# Antibody Fv variants against sporulation protein YabP

The target was sporulation protein YabP from an Oscillospiraceae bacterium.

Target sequence: MNIQSERQIHEIHVGMRKEMSITGVSEVISFDETSVSLKSLCGEMTIEGNDLKLGVLDIDKGVVTLSGRIDTIYYSTETTEEKRGFFSKLFR

Starting Fv, with heavy (HC) and light (LC) chains each numbered sequentially: VH: QVQLLESGAVLARPGTSVKISCKASGFDITSYNMHWVKQRPGQGLEWIGGNRNKRGGAMYDPKFQGRVTITADTSTSTVFMELSSLRSEDTAVYYCARLVIIGEHYWGQGTLVTVSS VL: DIQMTQSPSSLSASVGDRVTITCKASQDKGYLLSWYQQKPEKAPKSLIYYASYLQDGVPSRFSGSGSGTDYTLTISSLQPEDFATYYCLQYWRGPLTFGGGTKVEIK

Predicted starting complex, target first:
């Protein structure tokens, strides 16, 4: 099976905390000069900083770029489906 | 399978309030900004405001500031718009919308509000 | 506040014609412009986001272009079902503002 050839890849490249490229992006949800929220193949993520500017390198592959001062990058730590599935197992 | 389903048409008297709803399915409303748009009969589209889920609160066009309140109930996946001190020029169709920076935009079917004496 | 000047306010064209609709922003806003189609008594339908990207399911005869303050929607070969009113929206900075609309009538 060639998993790589059948799926997009989600990667983050950060240069000098001033430039960032993100692959596997399906949606950029919200954006302003201090915060970007987006949806990736591997979950929702948030980038925080100052003077953030958004770009798009390749929409078909979901490649977006970001410039400015990058302070924080994080993913959602937990989903409702994971919690619901775990408890469903316990109460059967 | 994103859907926005708005509440039914409303007939209201001048000076009263109306609260209309927009039920979302197929996505988590806490992750998205939800917007309201007004259209008077035969007229163009006019942005009223939207909630800002990540940063909290709502933003309004100054034209509506003080008369409109946008809220959400995450347990029912529903966004609300309440418009007070109704006037005849508030007779319009009111749309909810999910707008994102890059990605698909979605609209509700619209709610007709008629204000008559 | 950013104002959107949309032109023309109306036009008539024949099936197969190339139609171009413009929106001018009062300030440079970096591609945060979308286009919508609205038929009588229907909700707006999303056509284009981020100035030039087609919403899924929108026919390829629709295209968007522009930068800075000047943006266009083009219909390369007008079809009978394209009779509608078209709106642009700037969504870079609140308050969000629509263009005044362009009514396209087919001869």
């Amino acid at each position: 099976m060639n998993i790589q050839s059948e799926r997009q890849i989600h990667e983050i490249h950060v240069g000098m905390r001033k430039e960032m490229s993100i692959t596997g992006v399906s949606e950029v949800i919200s954006f302003d000069e201090t915060s970007v929220s987006l949806k990736s193949l591997c979950g929702e993520m948030t980038i925080e900083g100052n003077d953030l500017k958004l770009g798009v390198l390749d929409i078909d592959k979901g490649v977006v770029t970001l410039s400015g001062r990058i302070d924080t990058i994080y993913y959602s730590t937990e989903t409702t489906e994971e919690k619901r599935g775990f408890f469903s197992k316990l109460f059967r | 399978q994103v859907q926005l389903l708005e509440s039914g048409a409303v007939l209201a008297r001048p000076g009263t309030s109306v609260k209309i709803s927009c039920k979302a399915s197929g996505f988590d409303i806490t992750s998205y900004n939800m917007h309201w748009v007004k259209q008077r009969p035969g007229q163009g589209l006019e942005w009223i405001g939207g909630n800002r889920n990540k940063r909290g609160g709502a933003m309004y066009d100054p034209k509506f500031q003080g008369r409109v309140t946008i809220t959400a109930d995450t347990s029912t996946s529903t966004v609300f718009m309440e418009l007070s001190s109704l006037r005849s020029e508030d007779t319009a169709v009111y749309y909810c919308a999910r707008l994102v920076i890059i990605g698909e935009h979605y609209w509700g079917q619209g709610t007709l509000v008629t204000v008559s004496s | 506040d950013i104002q959107m000047t949309q032109s023309p306010s109306s036009l008539s064209a024949s099936v197969g014609d190339r139609v171009t609709i413009t929106c001018k922003a009062s300030q440079d806003k970096g591609y945060l412009l979308s286009w919508y189609q609205q038929k009588p008594e229907k909700a707006p339908k999303s056509l284009i986001y981020y100035a030039s990207y087609l919403q899924d399911g929108v026919p390829s005869r629709f295209s968007g272009s522009g930068s800075g303050t000047d943006y266009t929607l083009t219909i390369s070969s007008l079809q009978p079902e394209d009779f509608a009113t078209y709106y642009c929206l700037q969504y870079w900075r609140g308050p969000l503002t629509f263009g005044g609309g362009t009514k396209v009538e087919i001869k």

All structures and binding outcomes described here were predicted by computation, and none was measured.

## 1. HC 102, LC 49 and LC 95

The first variant changed HC isoleucine 102 to valine, LC tyrosine 49 to aspartate and LC proline 95 to leucine. Predicted affinity was higher than for the starting Fv, making this the current lead.

HC Val102 kept the backbone hydrogen bond to target Val28 and the packing on Ile59, but rested against Leu57 instead of Val28 and Val56. LC 49 lost a faint touch on target Ile59, and LC 95 remained out of contact. The pose shifted, adding hydrogen bonds from HC Lys54 to target Ser76 and from the HC Glu104 backbone to target Glu27, while LC Leu32 met target Phe31. The smaller valine may have allowed this reseating, though no replacement was isolated.

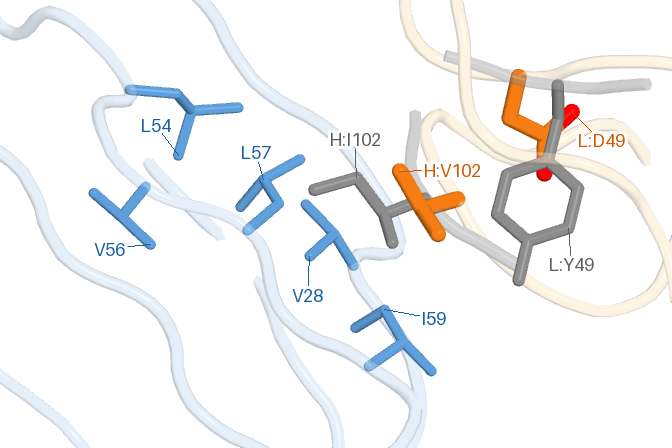
HC isoleucine 102 to valine and LC tyrosine 49 to aspartate, with old side chains gray, new ones orange, and target Val28, Leu54, Val56, Leu57 and Ile59 blue. These views use one predicted model apiece and draw its polar contacts as dashes; the description keeps to bonds found in a majority of the models.

## 2. HC 98, HC 104 and LC 50

With HC arginine 98 to glutamate, HC glutamate 104 to lysine and LC tyrosine 50 to phenylalanine, the modelled interaction got weaker than the current lead's.

HC Arg98 had formed a salt bridge with target Glu27. Glutamate lost it and carried the same charge as that partner, the likeliest cost. HC Lys104 preserved the backbone bond to Glu27, and LC Phe50 still lay against target Leu54 and Leu57.

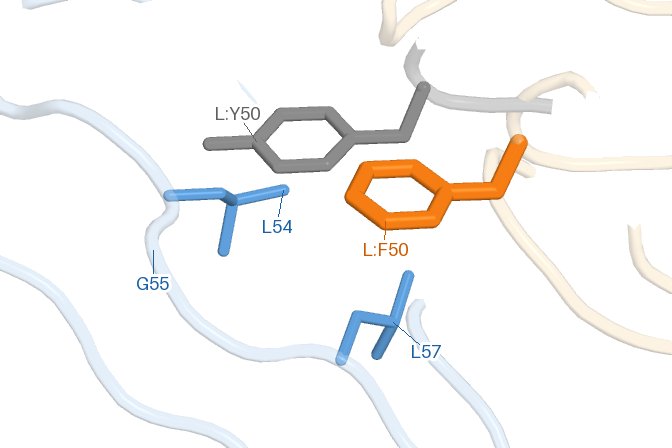
LC tyrosine 50 to phenylalanine, with target Leu54, Gly55 and Leu57.

## 3. HC 101, LC 91 and LC 92

Changing HC isoleucine 101 to valine, LC tyrosine 91 to glycine and LC tryptophan 92 to histidine left predicted affinity about level, and the current lead stayed.

HC Val101 retained backbone bonds to target Val28 and Ile29 and packing on Val28 and Ser30. It also reached target Phe31, perhaps offsetting the contact lost there with the LC Tyr91 ring. LC His92 only grazed target Glu33.

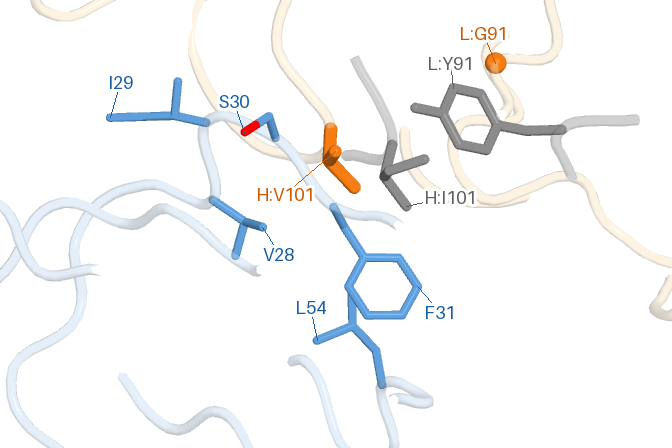
HC isoleucine 101 to valine and LC tyrosine 91 to glycine, with target Val28 through Phe31 and Leu54.

## 4. LC 30 and LC 92

A variant pairing LC glycine 30 to aspartate with LC tryptophan 92 to histidine outperformed the current lead in silico and took its place.

Glycine had made no lasting contact, whereas LC Asp30 formed a salt bridge with target Lys53. Neither residue at LC 92 engaged the target, so the new charge pair was the more plausible source of the gain. It came despite the loss of the backbone bond between HC Ile101 and target Ile29.

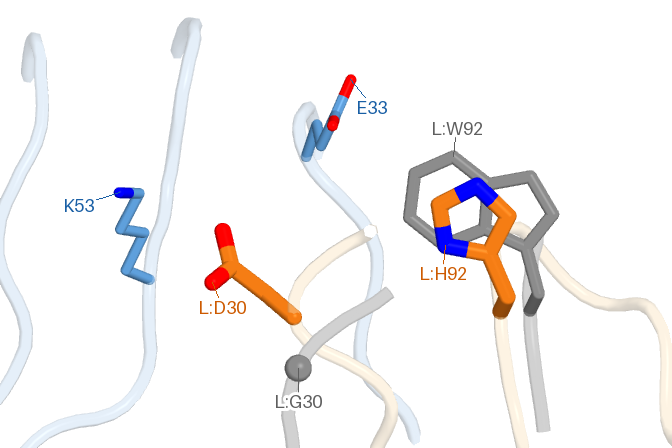
LC glycine 30 to aspartate and tryptophan 92 to histidine, with target Glu33 and Lys53.

## 5. HC 100, HC 104 and LC 30

Predicted affinity was lower after changing HC valine 100 to alanine, HC glutamate 104 to lysine and LC aspartate 30 to arginine.

Alanine merely brushed target Ile29, where valine had packed. LC Arg30 bonded to the backbone of target Leu54, but replaced the salt bridge to Lys53 with contact between two positive residues. HC 104 kept its backbone bond. Elsewhere, HC Val102 lost packing on target Val28, and LC Tyr50 its bond to the Leu54 backbone. Poorer filling and mismatched charge could both have contributed.

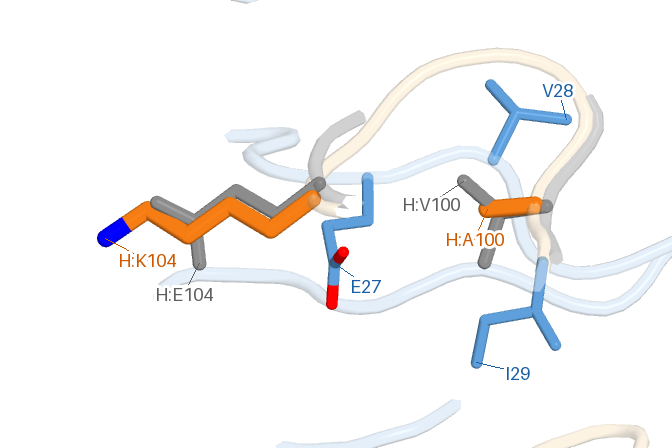
HC valine 100 to alanine and glutamate 104 to lysine, with target Glu27, Val28 and Ile29.

## 6. HC 100 and LC 91

Combining HC valine 100 to asparagine with LC tyrosine 91 to glycine made the modelled interaction much weaker.

HC Asn100 stayed against target Ile29 and hydrogen-bonded to Glu27, but Glu27 lost its salt bridge with HC Arg98 and its packing with HC Tyr32. HC Ile101 also left target Phe31, and new contacts with target Leu57 and Ile59 did not compensate. LC Tyr91 had made only light contact, and its removal was tolerated in variant 3, so suspicion fell on the asparagine. A new hydrogen bond can be a poor trade if it displaces established partners.

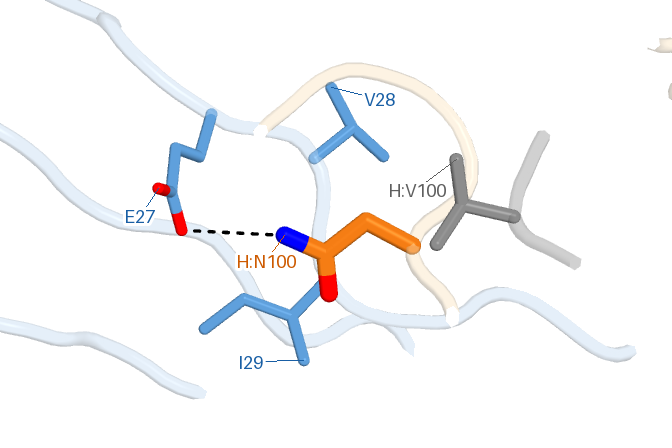
HC valine 100 to asparagine, with target Glu27, Val28 and Ile29.

## 7. HC 98 and HC 102

The variant with HC arginine 98 to lysine and HC valine 102 to threonine underperformed the current lead in silico.

HC Lys98 maintained the salt bridge to target Glu27. HC Thr102 added a hydrogen bond to the target Val28 backbone and packed on Leu57 and Ile59, rather than Val28 and Ile59. These contacts did not explain the decline. Possibly a hydroxyl was costly to bury among nonpolar residues, or lysine held Glu27 less well than arginine's broader charged group.

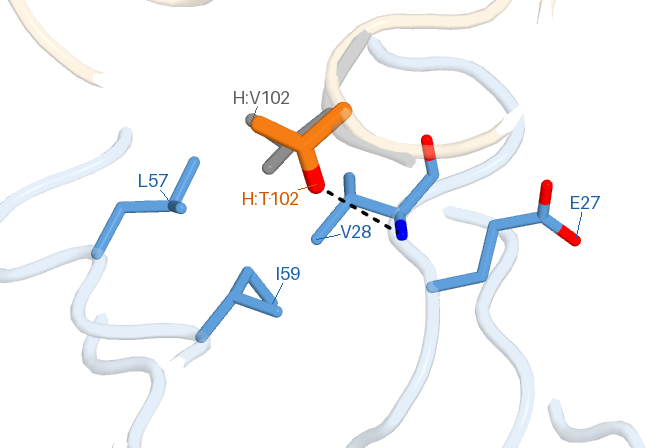
HC valine 102 to threonine, with target Glu27, Val28, Leu57 and Ile59.

## 8. HC 55, HC 99 and HC 101

HC arginine 55 to leucine, leucine 99 to valine and isoleucine 101 to phenylalanine together gave lower predicted affinity.

HC 55 lost a slight contact with target Thr34, while HC 99 still skimmed target Ile29. HC Phe101 gained a backbone bond to Ile29 and reached target Leu54. However, three neighboring contacts disappeared: HC Val102 with target Val28, LC Leu32 with target Phe31, and LC Tyr50 with the Leu54 backbone. The ring may have crowded its neighbors.

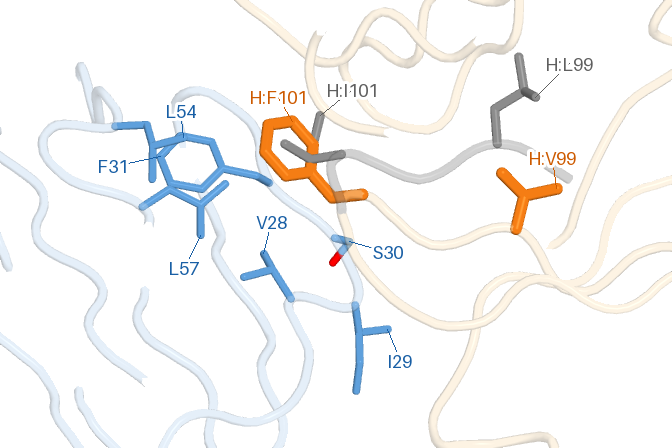
HC isoleucine 101 to phenylalanine and leucine 99 to valine, with target Val28 through Phe31, Leu54 and Leu57.

## 9. HC 99 and HC 101

When HC leucine 99 to valine was paired with HC isoleucine 101 to tyrosine, the modelled interaction got weaker.

HC Tyr101 likewise bonded to the target Ile29 backbone and reached Leu54, though it left Ser30. LC Tyr53 gained packing on target Ile59, but LC Leu32 lost target Phe31 and LC Tyr50 lost both contacts with Leu54. Aromatic rings at HC 101 thus seemed to compete with the LC for this surface, although both variants also carried HC Val99, whose marginal contact was unchanged.

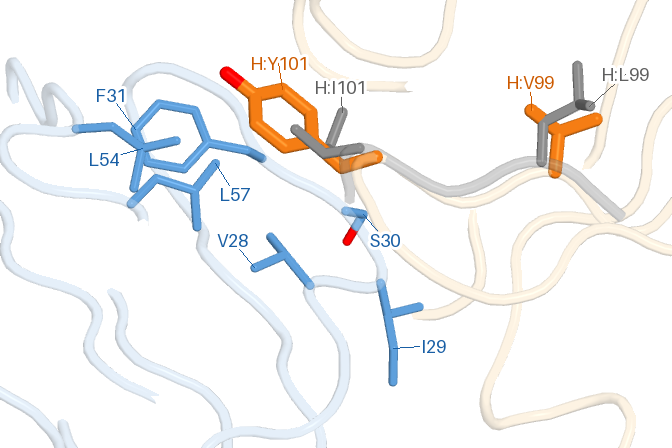
HC isoleucine 101 to tyrosine and leucine 99 to valine, with target Val28 through Phe31, Leu54 and Leu57.

## 10. HC 31, HC 53 and LC 91

With HC serine 31 to threonine, HC asparagine 53 to proline and LC tyrosine 91 to glycine, the modelled interaction got stronger, and this variant became the current lead.

HC 31 exchanged a hydrogen bond to target Glu44 for packing against it. HC Pro53 touched nothing on the target but may have stiffened its loop. LC Gly91 gave up faint contacts with target Ser30 and Phe31, while nearby LC Arg93 newly met target Glu33. The gain could not be assigned to one replacement.

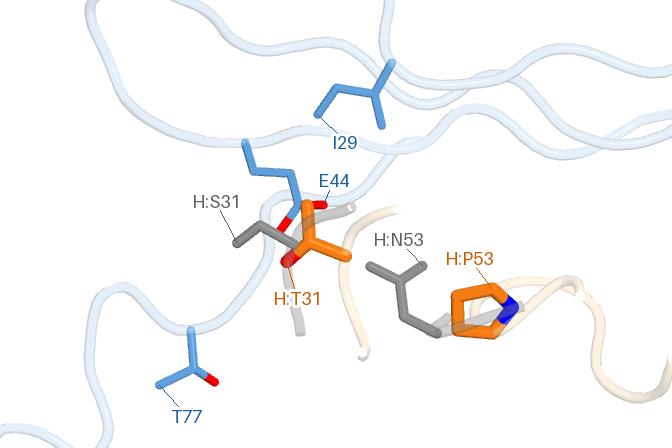
HC serine 31 to threonine and asparagine 53 to proline, with target Ile29, Glu44 and Thr77.

## 11. HC 31, HC 100 and HC 104

A variant carrying HC threonine 31 to serine, valine 100 to leucine and glutamate 104 to arginine underperformed in silico.

HC Ser31 restored the hydrogen bond to target Glu44. HC Leu100 extended beyond target Ile29 onto Glu27, which lost its packing with HC Tyr32 and its backbone bond from HC 104. Arginine there hardly touched Glu27, despite their opposite charges. Leucine may have been too bulky for this busy corner.

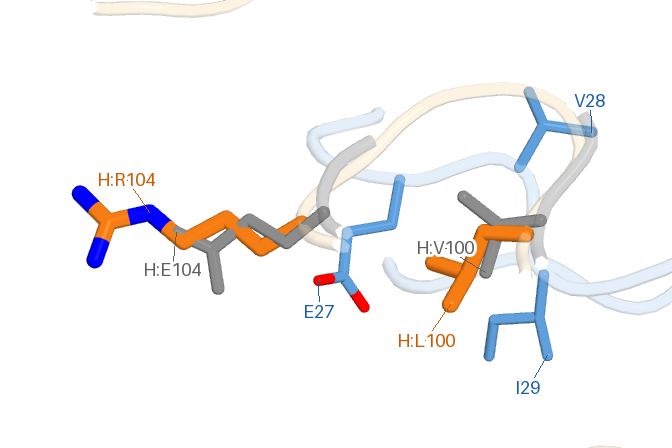
HC valine 100 to leucine and glutamate 104 to arginine, with target Glu27, Val28 and Ile29.

## 12. HC 100, HC 101 and LC 53

Predicted affinity was far lower with HC valine 100 to asparagine, HC isoleucine 101 to valine and LC tyrosine 53 to lysine.

HC Asn100 again bonded to target Glu27 while touching Ile29, and this time the HC Glu104 backbone lost Glu27. HC Val101 no longer reached target Phe31. LC 53 traded packing on target Ile59 for a salt bridge with Asp60. Both steep declines shared HC Asn100, suggesting that this position needed a nonpolar side chain.

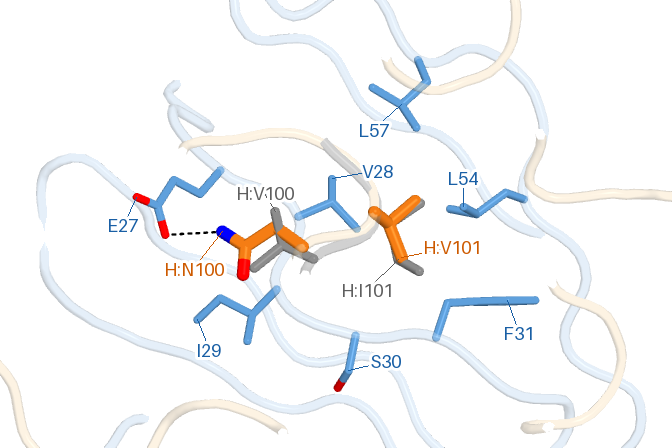
HC isoleucine 101 to valine and valine 100 to asparagine, with target Glu27 through Phe31, Leu54 and Leu57.

## 13. HC 31, HC 52 and HC 104

After HC threonine 31 to serine, arginine 52 to tyrosine and glutamate 104 to lysine, the modelled interaction was essentially unchanged, so the current lead was kept.

HC Ser31 regained its bond to target Glu44, HC 52 lost a glancing contact with target Asp32, and HC Lys104 kept the backbone bond to target Glu27. Hydrogen bonds from HC Lys54 to target Ser76 and HC Arg55 to target Thr34 vanished without evident net cost. Lysine at HC 104 therefore seemed unlikely to explain variants 2 and 5.

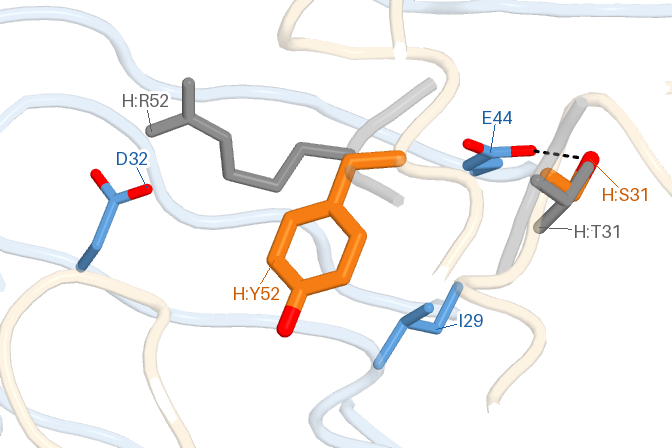
HC threonine 31 to serine and arginine 52 to tyrosine, with target Ile29, Asp32 and Glu44.

## 14. LC 30 and LC 93

Changing LC aspartate 30 to leucine and LC arginine 93 to lysine lowered predicted affinity.

LC Leu30 still packed on target Lys53, and LC Lys93 on target Glu33, but both salt bridges were gone. Proximity apparently could not substitute for charge pairing, although the two losses could not be weighed separately.

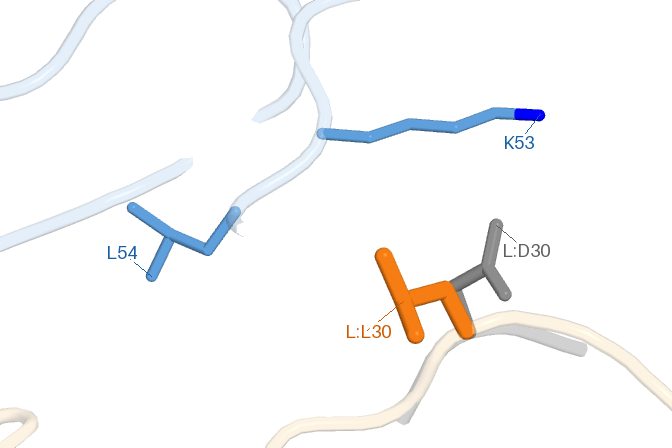
LC aspartate 30 to leucine, with target Lys53 and Leu54.

## 15. HC 52 and HC 102

With HC arginine 52 to asparagine and HC valine 102 to tryptophan, the variant underperformed the current lead in silico.

HC 52 remained marginal to target Asp32, which gained packing from HC Arg55. HC Trp102 kept valine's contacts and spread onto target Val25, Ser26, Glu27 and Leu57. The contacts offered no clear explanation, though the large ring may have fitted with strain.

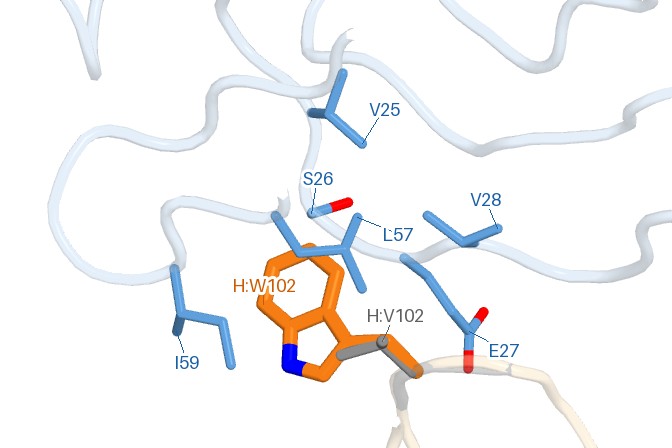
HC valine 102 to tryptophan, with target Val25 through Val28, Leu57 and Ile59.

## The final design

Variant 10 was the best overall, with far higher predicted affinity than the starting Fv and a confidently modelled interface. It carried HC Thr31, Pro53 and Val102, and LC Asp30, Asp49, Gly91, His92 and Leu95.

Final sequence: VH: QVQLLESGAVLARPGTSVKISCKASGFDITTYNMHWVKQRPGQGLEWIGGNRPKRGGAMYDPKFQGRVTITADTSTSTVFMELSSLRSEDTAVYYCARLVIVGEHYWGQGTLVTVSS VL: DIQMTQSPSSLSASVGDRVTITCKASQDKDYLLSWYQQKPEKAPKSLIDYASYLQDGVPSRFSGSGSGTDYTLTISSLQPEDFATYYCLQGHRGLLTFGGGTKVEIK

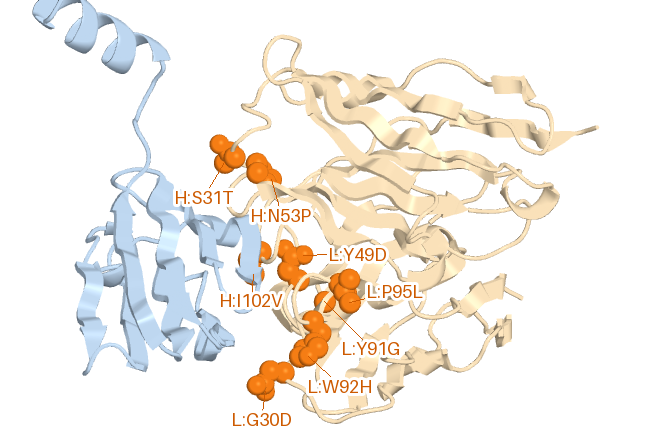
The final complex, with the target pale blue, the Fv pale orange and side chains differing from the start as orange spheres.

## What the predictions favor against YabP

The predictions favored a third HC loop lying along the target's Glu27 to Phe31 strand, with the backbones of HC 101 and 102 bonded to Val28. Compact, branched, nonpolar side chains suited this core: HC Val100 on target Ile29, HC Ile101 on Val28, Ser30 and Phe31, and HC Val102 on Val28 and Ile59. Beside it, LC Leu32, Tyr50 and Tyr53 covered target Phe31, Leu54, Leu57 and Ile59.

Around the core, the models favored complementary charges: LC Asp30 for target Lys53, LC Arg93 for Glu33, HC Lys54 for Glu44 and HC Arg55 for Asp32. Target Glu27 was held by HC Tyr32 and the HC 104 backbone. Arginine remained the preferred residue at HC 98, although its salt bridge to Glu27 was not evident in the final model.

Because replacements came in groups, the warnings remained inferences. The predictions argued most strongly against asparagine at HC 100, and also against shrinking or enlarging that valine, aromatic rings at HC 101, threonine or tryptophan at HC 102, and removing the negative charge at LC 30.